# Nanobody replacements against bacterial oxaloacetate decarboxylase

The site on this bacterial oxaloacetate decarboxylase posed a mixed chemical problem. Its strands and loops set aromatic and aliphatic side chains, which favor burial, beside charged ones, which are costly to take out of water without a partner.

Target sequence: MVKVSDGGDISQLTAATPSSAPVQVAAPAGTGTPVTAPLAGTIWKVIVSEGQTVAAGDVLLILETMKMETEIRAAQAGTVRGIAVKSGDAVAVGDTLLTLA

Starting nanobody: QVQLVESGGGLVQAGGSLKVSCAASGRGFRYLYMAWFRQAPGKEREFVSGINYRGDTKYADSVKGRFTISRDNTKNTVSLQMDSLKPEDTAVYYCAAAYGGEGGRVSESYFDYWGQGTQVTVSS

Computed backbone of the complex, before any changes:
Amino acid sequence: MVKVSDGGDISQLTAATPSSAPVQVAAPAGTGTPVTAPLAGTIWKVIVSEGQTVAAGDVLLILETMKMETEIRAAQAGTVRGIAVKSGDAVAVGDTLLTLA
Amino acid sequence: QVQLVESGGGLVQAGGSLKVSCAASGRGFRYLYMAWFRQAPGKEREFVSGINYRGDTKYADSVKGRFTISRDNTKNTVSLQMDSLKPEDTAVYYCAAAYGGEGGRVSESYFDYWGQGTQVTVSS
Repeated sequence: MVKVSDGGDISQLTAATPSSAPVQVAAPAGTGTPVTAPLAGTIWKVIVSEGQTVAAGDVLLILETMKMETEIRAAQAGTVRGIAVKSGDAVAVGDTLLTLA
Repeated sequence: QVQLVESGGGLVQAGGSLKVSCAASGRGFRYLYMAWFRQAPGKEREFVSGINYRGDTKYADSVKGRFTISRDNTKNTVSLQMDSLKPEDTAVYYCAAAYGGEGGRVSESYFDYWGQGTQVTVSS
């Protein structure tokens, strides 16, 4: 094998191209957007249920901080997946609360 | 804790109208799914109407077009306007509530908080 690139990586030829663009819109499995805690606090109530469809601006859950209730709202439309918290749970900044798919 | 108190029940003639109200105390009324159930003598309690936190409503087929549910988040109340009343509407009407959900829930087991009920009697 004299030239490095000649036999190195044939697998690149196919995978990068065709099915990605037109089909990705239809089936982005497991690529949902995590909804994370913007502040440390305690989960007061989870408003949405697993599998629920929400629109941008819909309240997902209420976080109680030392000073006030904070509504955690959907940034975009989506389907609620992977709710990771329940009422009474303490959360830190950046903790994943749920995913919108 | 949420506490629910119904009012406005009474006796009314068939074809008449009556409004029942439910006052809620406790935290976070605006996030409650609120519903009315009723129980006639000798029957199981049945779903009548519900209203979610967004104001979307649901009605049992037997009351659709005659009953109207509404909520007032400033007064922490939900109301059921009952028009064109029939003797078969005679029942104890219960207010029920739970946090969350998008609506469409009609099972008693979904609801965590209940009032004591108010009697509605429709005479012929």

All structures and changes in binding described here were predicted, and none was measured. Numbering runs sequentially along each chain, without an antibody scheme. Each variant was built on and compared with the reference, the best design up to that point. The first reference was the starting nanobody, which had no reliable modelled position on the target.

## Arg27Lys + Glu102Trp

Neither Arg27 in the binder's CDR1 nor Glu102 in CDR3 had assignable contacts. With these replacements, predicted affinity fell. Keeping one charge and trading the other for a large ring left the position unresolved, so contacts offered no explanation.

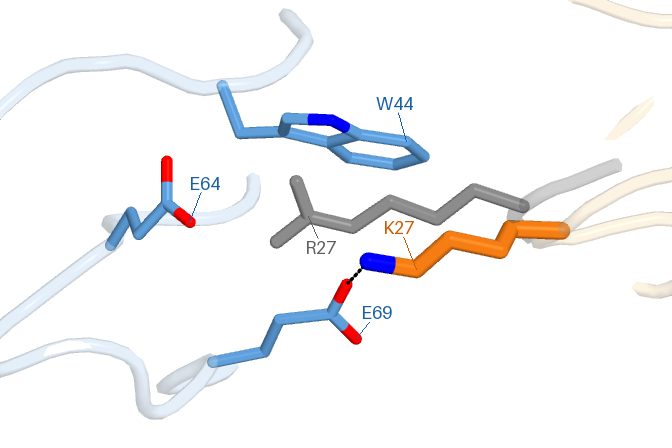
Arg27Lys is shown with target Trp44, Glu64 and Glu69, the old side chain in gray, the new in orange and target residues in blue. In every panel, a dashed line is a polar contact in that particular model; the discussion ignores those that don't recur across predictions.

## Arg54Tyr + Tyr99Glu + Gly100Leu

Binder Arg54 in CDR2 and Tyr99 and Gly100 in CDR3 had no established partners. The computed verdict was a loss. The variant, more acidic than the reference, also lacked a dependable placement, and the starting design stayed.

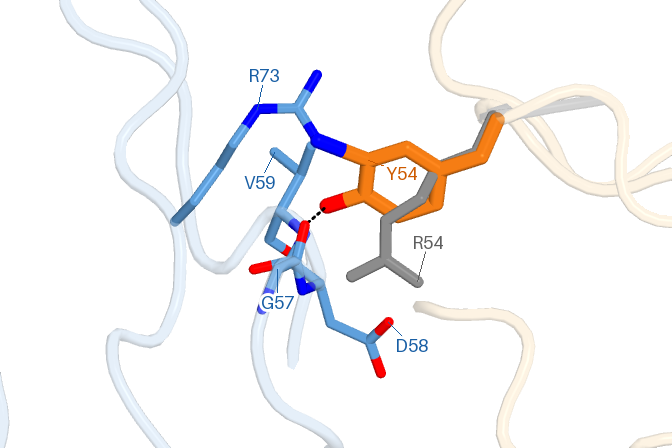
Arg54Tyr is shown with target Asp58, Val59 and Arg73, the old binder laid onto the new pose.

## Arg27Ser + Arg30Asn + Tyr99Phe

These replacements removed two CDR1 charges and a CDR3 hydroxyl, none with known contacts. Engagement with the target was predicted to fade. No trustworthy interface emerged to show why.

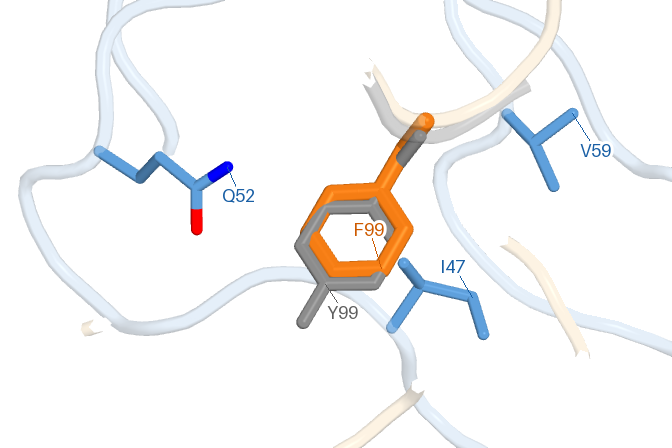
Tyr99Phe is shown with target Ile47, Gln52 and Val59, the old binder overlaid on the new pose.

## Arg30Gly + Tyr31Phe

The binder lost a side chain and a hydroxyl in CDR1, where contacts were still undefined, and its expected affinity dropped. The complex remained too uncertain to implicate either replacement.

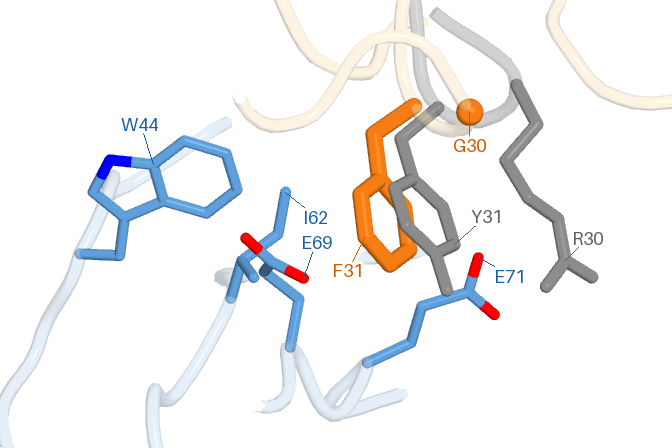
Arg30Gly + Tyr31Phe is shown with target Trp44, Ile62, Glu69 and Glu71, the old binder laid onto the new pose.

## Arg27Tyr + Tyr31Glu

Binder Arg27 and Tyr31 had no identified partners before this shift of CDR1 toward negative charge. The predicted verdict was a loss. Again no clear binding mode appeared, and the reference was unchanged.

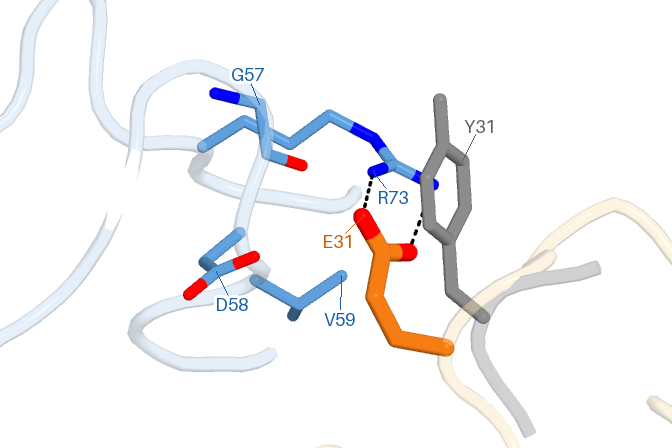
Tyr31Glu is shown with target Asp58, Val59 and Arg73, the old binder overlaid on the new pose.

## Tyr99Phe + Gly100Lys + Gly103Ile

None of these three CDR3 residues had defined contacts. The variant's modelled engagement intensified, and it became the reference.

A credible interface appeared. Binder Phe99 packed against target Trp44 and Lys45, Lys100 brushed the target from Val46 to Ser49, and Ile103 made no lasting contact. Replacing two glycines may have restrained the loop. Phe99 had already appeared in a losing combination, and no replacement could be credited alone.

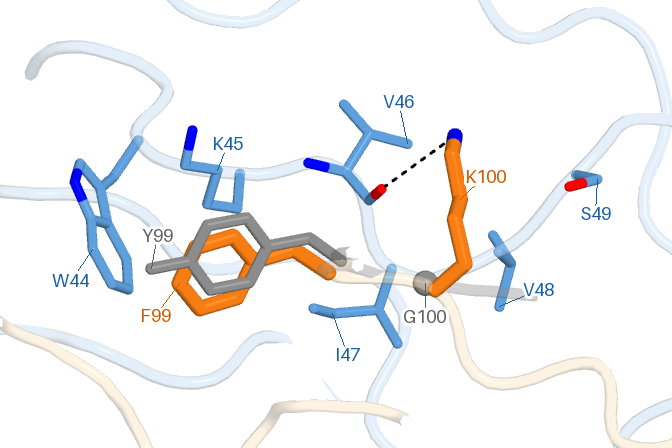
Tyr99Phe + Gly100Lys is shown with target Trp44, Lys45 and Val46 through Ser49.

## Arg27Phe + Tyr53Trp

Binder Arg27 lay against target Trp44 and formed salt bridges with Glu64 and Glu69. Tyr53 in CDR2 packed on target Ile47 and Val59 and hydrogen-bonded to the Val59 backbone. With both replaced, predicted affinity fell sharply.

The binding mode became uncertain. Phenylalanine could not pair with the glutamates, and tryptophan may have been too bulky at 53.

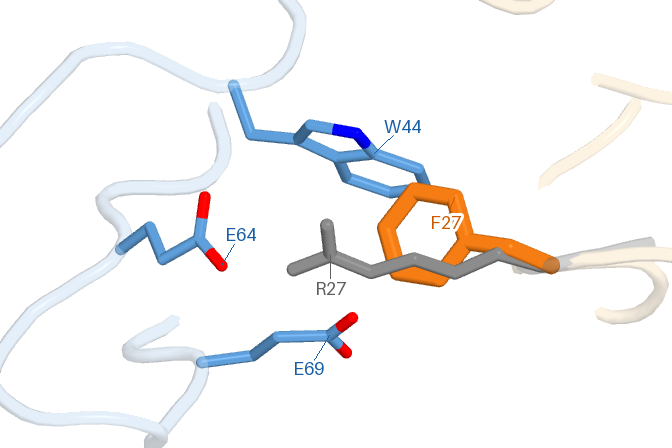
Arg27Phe is shown with target Trp44, Glu64 and Glu69, the variant laid onto the earlier pose.

## Arg27Gln + Arg30Gln + Tyr53Asp

Binder Arg27 bridged target Glu64 and Glu69, Arg30 paired with Glu71, and Tyr53 covered Ile47 and Val59. The computed verdict was a large loss.

No reliable placement survived. Neutralizing both arginines probably weakened attraction to the glutamates, while aspartate would suit the hydrophobic patch poorly.

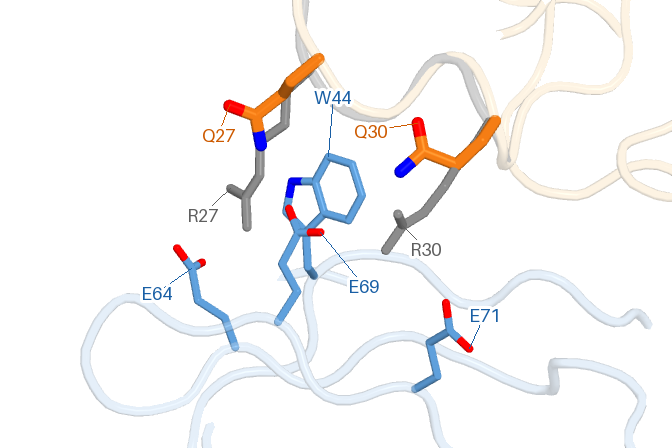
Arg27Gln + Arg30Gln is shown with target Trp44, Glu64, Glu69 and Glu71, the variant overlaid on the earlier pose.

## Tyr53Leu + Gly101Ser

Binder Tyr53 rested on target Ile47 and Val59, and Gly101 in CDR3 made a backbone-to-backbone hydrogen bond with Ile47. Engagement was predicted to intensify greatly, and both replacements were carried forward.

Leu53 kept the packing on Val59 but gave up tyrosine's hydrogen bond. Ser101 retained the backbone link, packed on Ile47, and added hydrogen bonds to the Ile47 backbone and target Gln52. A small hydroxyl side chain plausibly secured this edge, although leucine's share was not separated out.

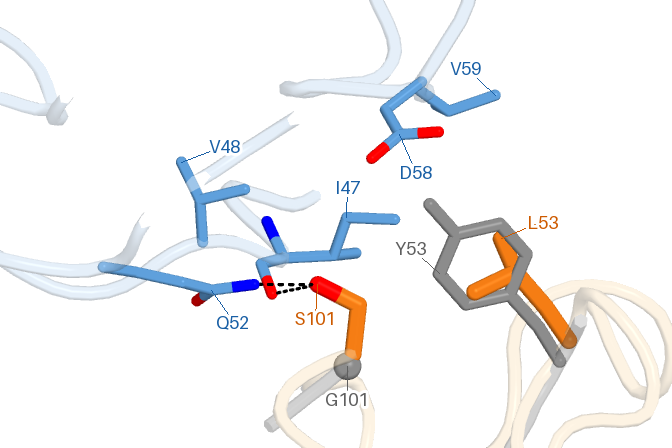
Tyr53Leu + Gly101Ser is shown with target Ile47, Gln52, Asp58 and Val59.

## Gly28Pro + Arg30Lys + Tyr113Trp

Binder Gly28 in CDR1 grazed target Trp44, Arg30 now paired with Glu69, and Tyr113 in CDR3 lightly touched Lys45. After these replacements, expected affinity dropped steeply.

The complex lost its defined arrangement despite the conserved charge. Proline may have distorted CDR1, but either other replacement could have contributed.

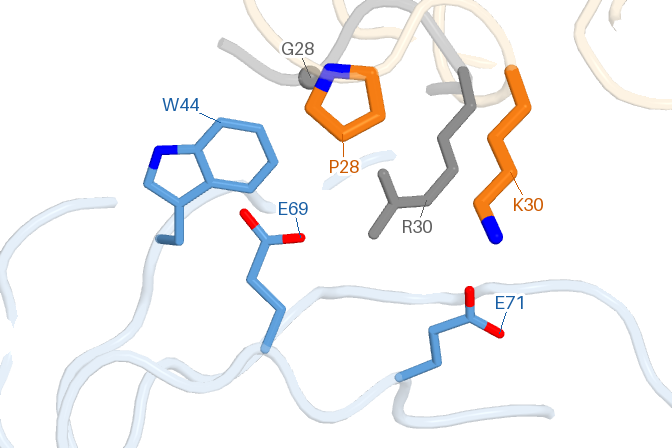
Gly28Pro + Arg30Lys is shown with target Trp44, Glu69 and Glu71.

## Ser101Ala + Tyr113Ile

Binder Ser101 hydrogen-bonded to target Ile47 and Gln52, while Tyr113 only skimmed Lys45. The predicted verdict was a large loss.

Ala101 kept just the backbone-to-backbone bond with Ile47, and Ile113 had no steady partner. The missing hydroxyl was the likelier cause, consistent with the earlier gain when serine arrived, though position 113 changed too.

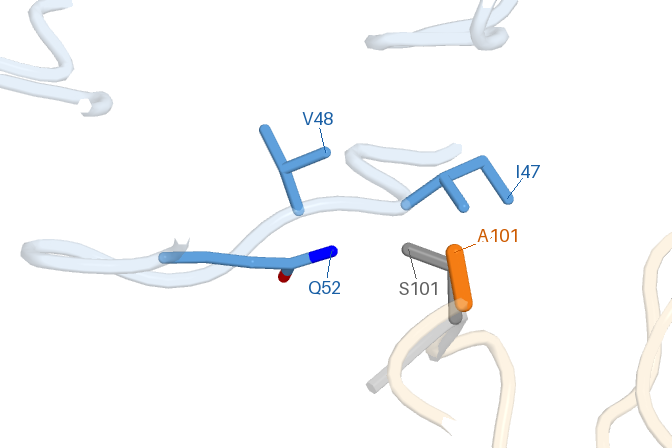
Ser101Ala is shown with target Ile47, Val48 and Gln52.

## Arg27Asn + Gly28Met

Binder Arg27 engaged target Trp44, Glu64 and Glu69, and Gly28 made slight contact with Trp44. The variant's modelled engagement faded greatly.

Met28 packed on Trp44 and Glu69, but Asn27 held no stable contact. Binder Tyr31 also lost its packing on Trp44, and Ser101 lost a hydrogen bond to the Ile47 backbone. The added packing apparently could not offset the lost salt bridges and wider disturbance.

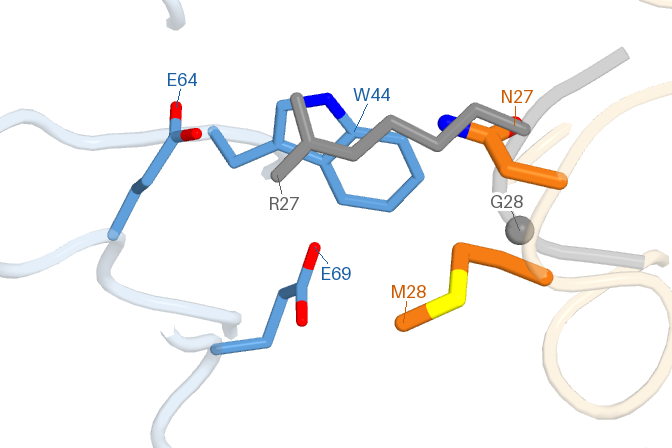
Arg27Asn + Gly28Met is shown with target Trp44, Glu64 and Glu69.

## Arg30Tyr + Tyr31His + Glu102Asp

Binder Arg30 paired with target Glu69, and Glu102 leaned on Gln52. Tyr31 packed on target Trp44, Ile62 and Glu71 and hydrogen-bonded to Glu71. With all three replaced, predicted affinity fell sharply.

The nanobody could no longer be placed reliably. A lost charge, a smaller ring and a shorter acid may each have cost contacts.

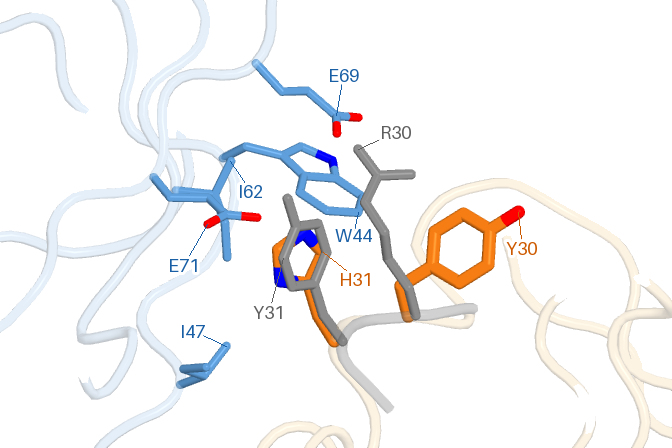
Arg30Tyr + Tyr31His is shown with target Trp44, Ile62, Glu69 and Glu71, the variant laid onto the earlier pose.

## Tyr31Ser + Phe99Gln

Both binder rings touched target Trp44, with Tyr31 also reaching Ile62 and Glu71, and Phe99 reaching Lys45. The computed verdict was a large loss.

No dependable interface remained, probably because polar side chains could not supply the broad nonpolar surfaces that had met the tryptophan.

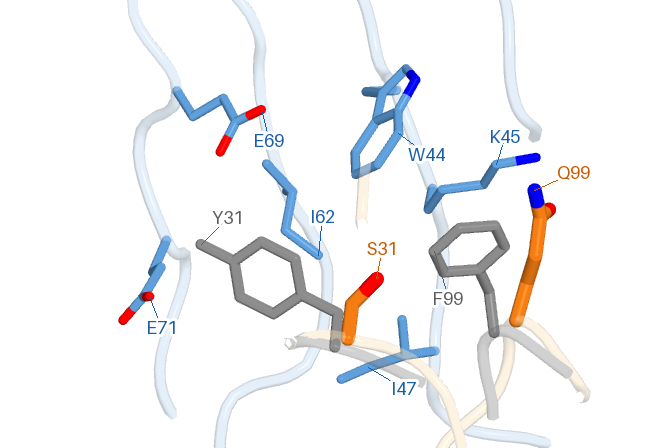
Tyr31Ser + Phe99Gln is shown with target Trp44, Lys45, Ile62 and Glu71, the variant overlaid on the earlier pose.

## Arg54Gly + Phe99Leu

Binder Arg54 packed and formed a salt bridge with target Asp58, while Phe99 lay on Trp44 and Lys45. Engagement was predicted to fade markedly.

The placement became doubtful. Glycine removed the partner for Asp58, and leucine may have fitted Trp44 less well than a flat ring.

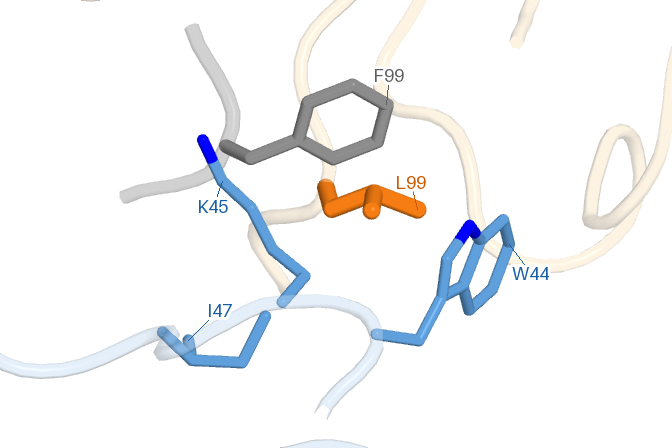
Phe99Leu is shown with target Trp44, Lys45 and Ile47.

## Arg54Lys + Lys100Ile

Binder Arg54 paired with target Asp58, and Lys100 brushed Val46 through Ser49. With these replacements, expected affinity rose, and the variant became the reference.

Lys54 preserved both the packing and the salt bridge, while Ile100 only grazed target Ile47. The contacts did not explain the gain, though branched isoleucine may have stiffened CDR3.

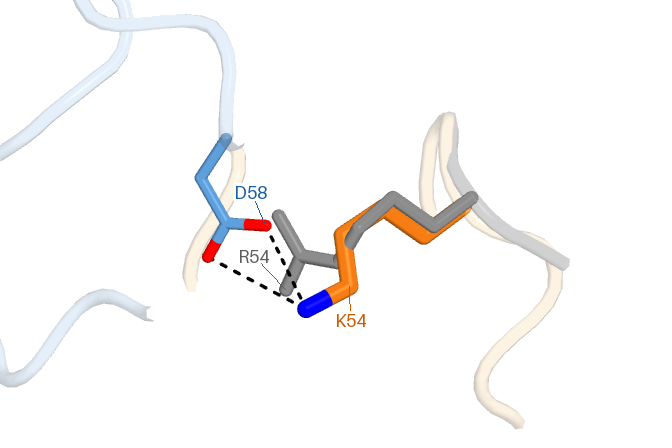
Arg54Lys is shown with target Asp58.

## Arg27Ile + Phe99Ile

Binder Arg27 and Phe99 both packed on target Trp44, with Arg27 also bridging Glu64 and Glu69. The predicted verdict was a large loss.

The binding mode was again unresolved. Hydrophobicity alone seemed insufficient, since isoleucine offered neither charge nor a flat face.

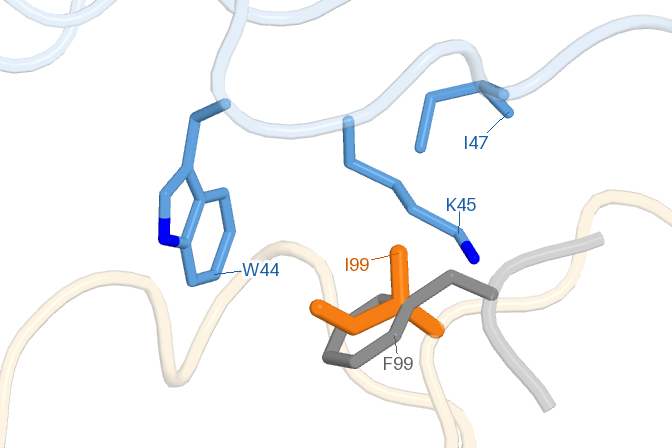
Phe99Ile is shown with target Trp44, Lys45 and Ile47.

## Phe99Tyr + Ile100Ser

Binder Phe99 rested on target Trp44 and Lys45, and Ile100 lightly touched Ile47. The variant's modelled engagement faded.

Tyr99 and Ser100 kept those contacts, but binder Leu53 lost its packing on Val59 and on Ile47, which it also reached in the reference. The replacements may have shifted the nanobody enough to loosen CDR2.

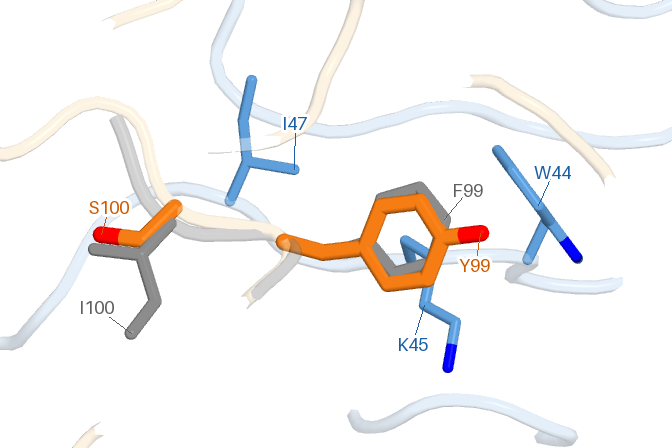
Phe99Tyr + Ile100Ser is shown with target Trp44, Lys45 and Ile47.

## The resulting design

The best design carried Tyr53Leu + Arg54Lys + Tyr99Phe + Gly100Ile + Gly101Ser + Gly103Ile. It was predicted to bind far better than the start, with a confidently modelled interface.

Final sequence: QVQLVESGGGLVQAGGSLKVSCAASGRGFRYLYMAWFRQAPGKEREFVSGINLKGDTKYADSVKGRFTISRDNTKNTVSLQMDSLKPEDTAVYYCAAAFISEIGRVSESYFDYWGQGTQVTVSS

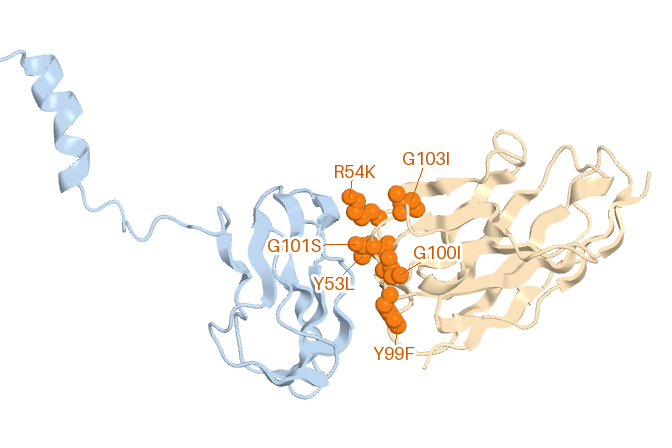
The whole final complex is shown with the target in pale blue, the binder in pale orange and side chains differing from the start as orange spheres.

## What the predictions favored

Around target Trp44, the predictions favored three binder side chains: Arg27, which also paired with Glu64 and Glu69; Tyr31, which also packed on Ile62 and hydrogen-bonded to Glu71; and Phe99, which also met Lys45. Elsewhere they favored leucine at binder position 53 against target Ile47 and Val59, a positive charge at 54 for Asp58, and serine at 101 to hydrogen-bond with the Ile47 backbone and Gln52. Binder Glu102 added packing on Gln52, while the isoleucines at 100 and 103 touched little or nothing.

The predictions argued against removing positive charge at binder positions 27, 30 or 54, replacing Tyr31, giving up the ring at 99 or the hydroxyl at 101, and placing tryptophan or aspartate at 53. Every variant combined replacements, so these preferences remained inferences about the individual positions.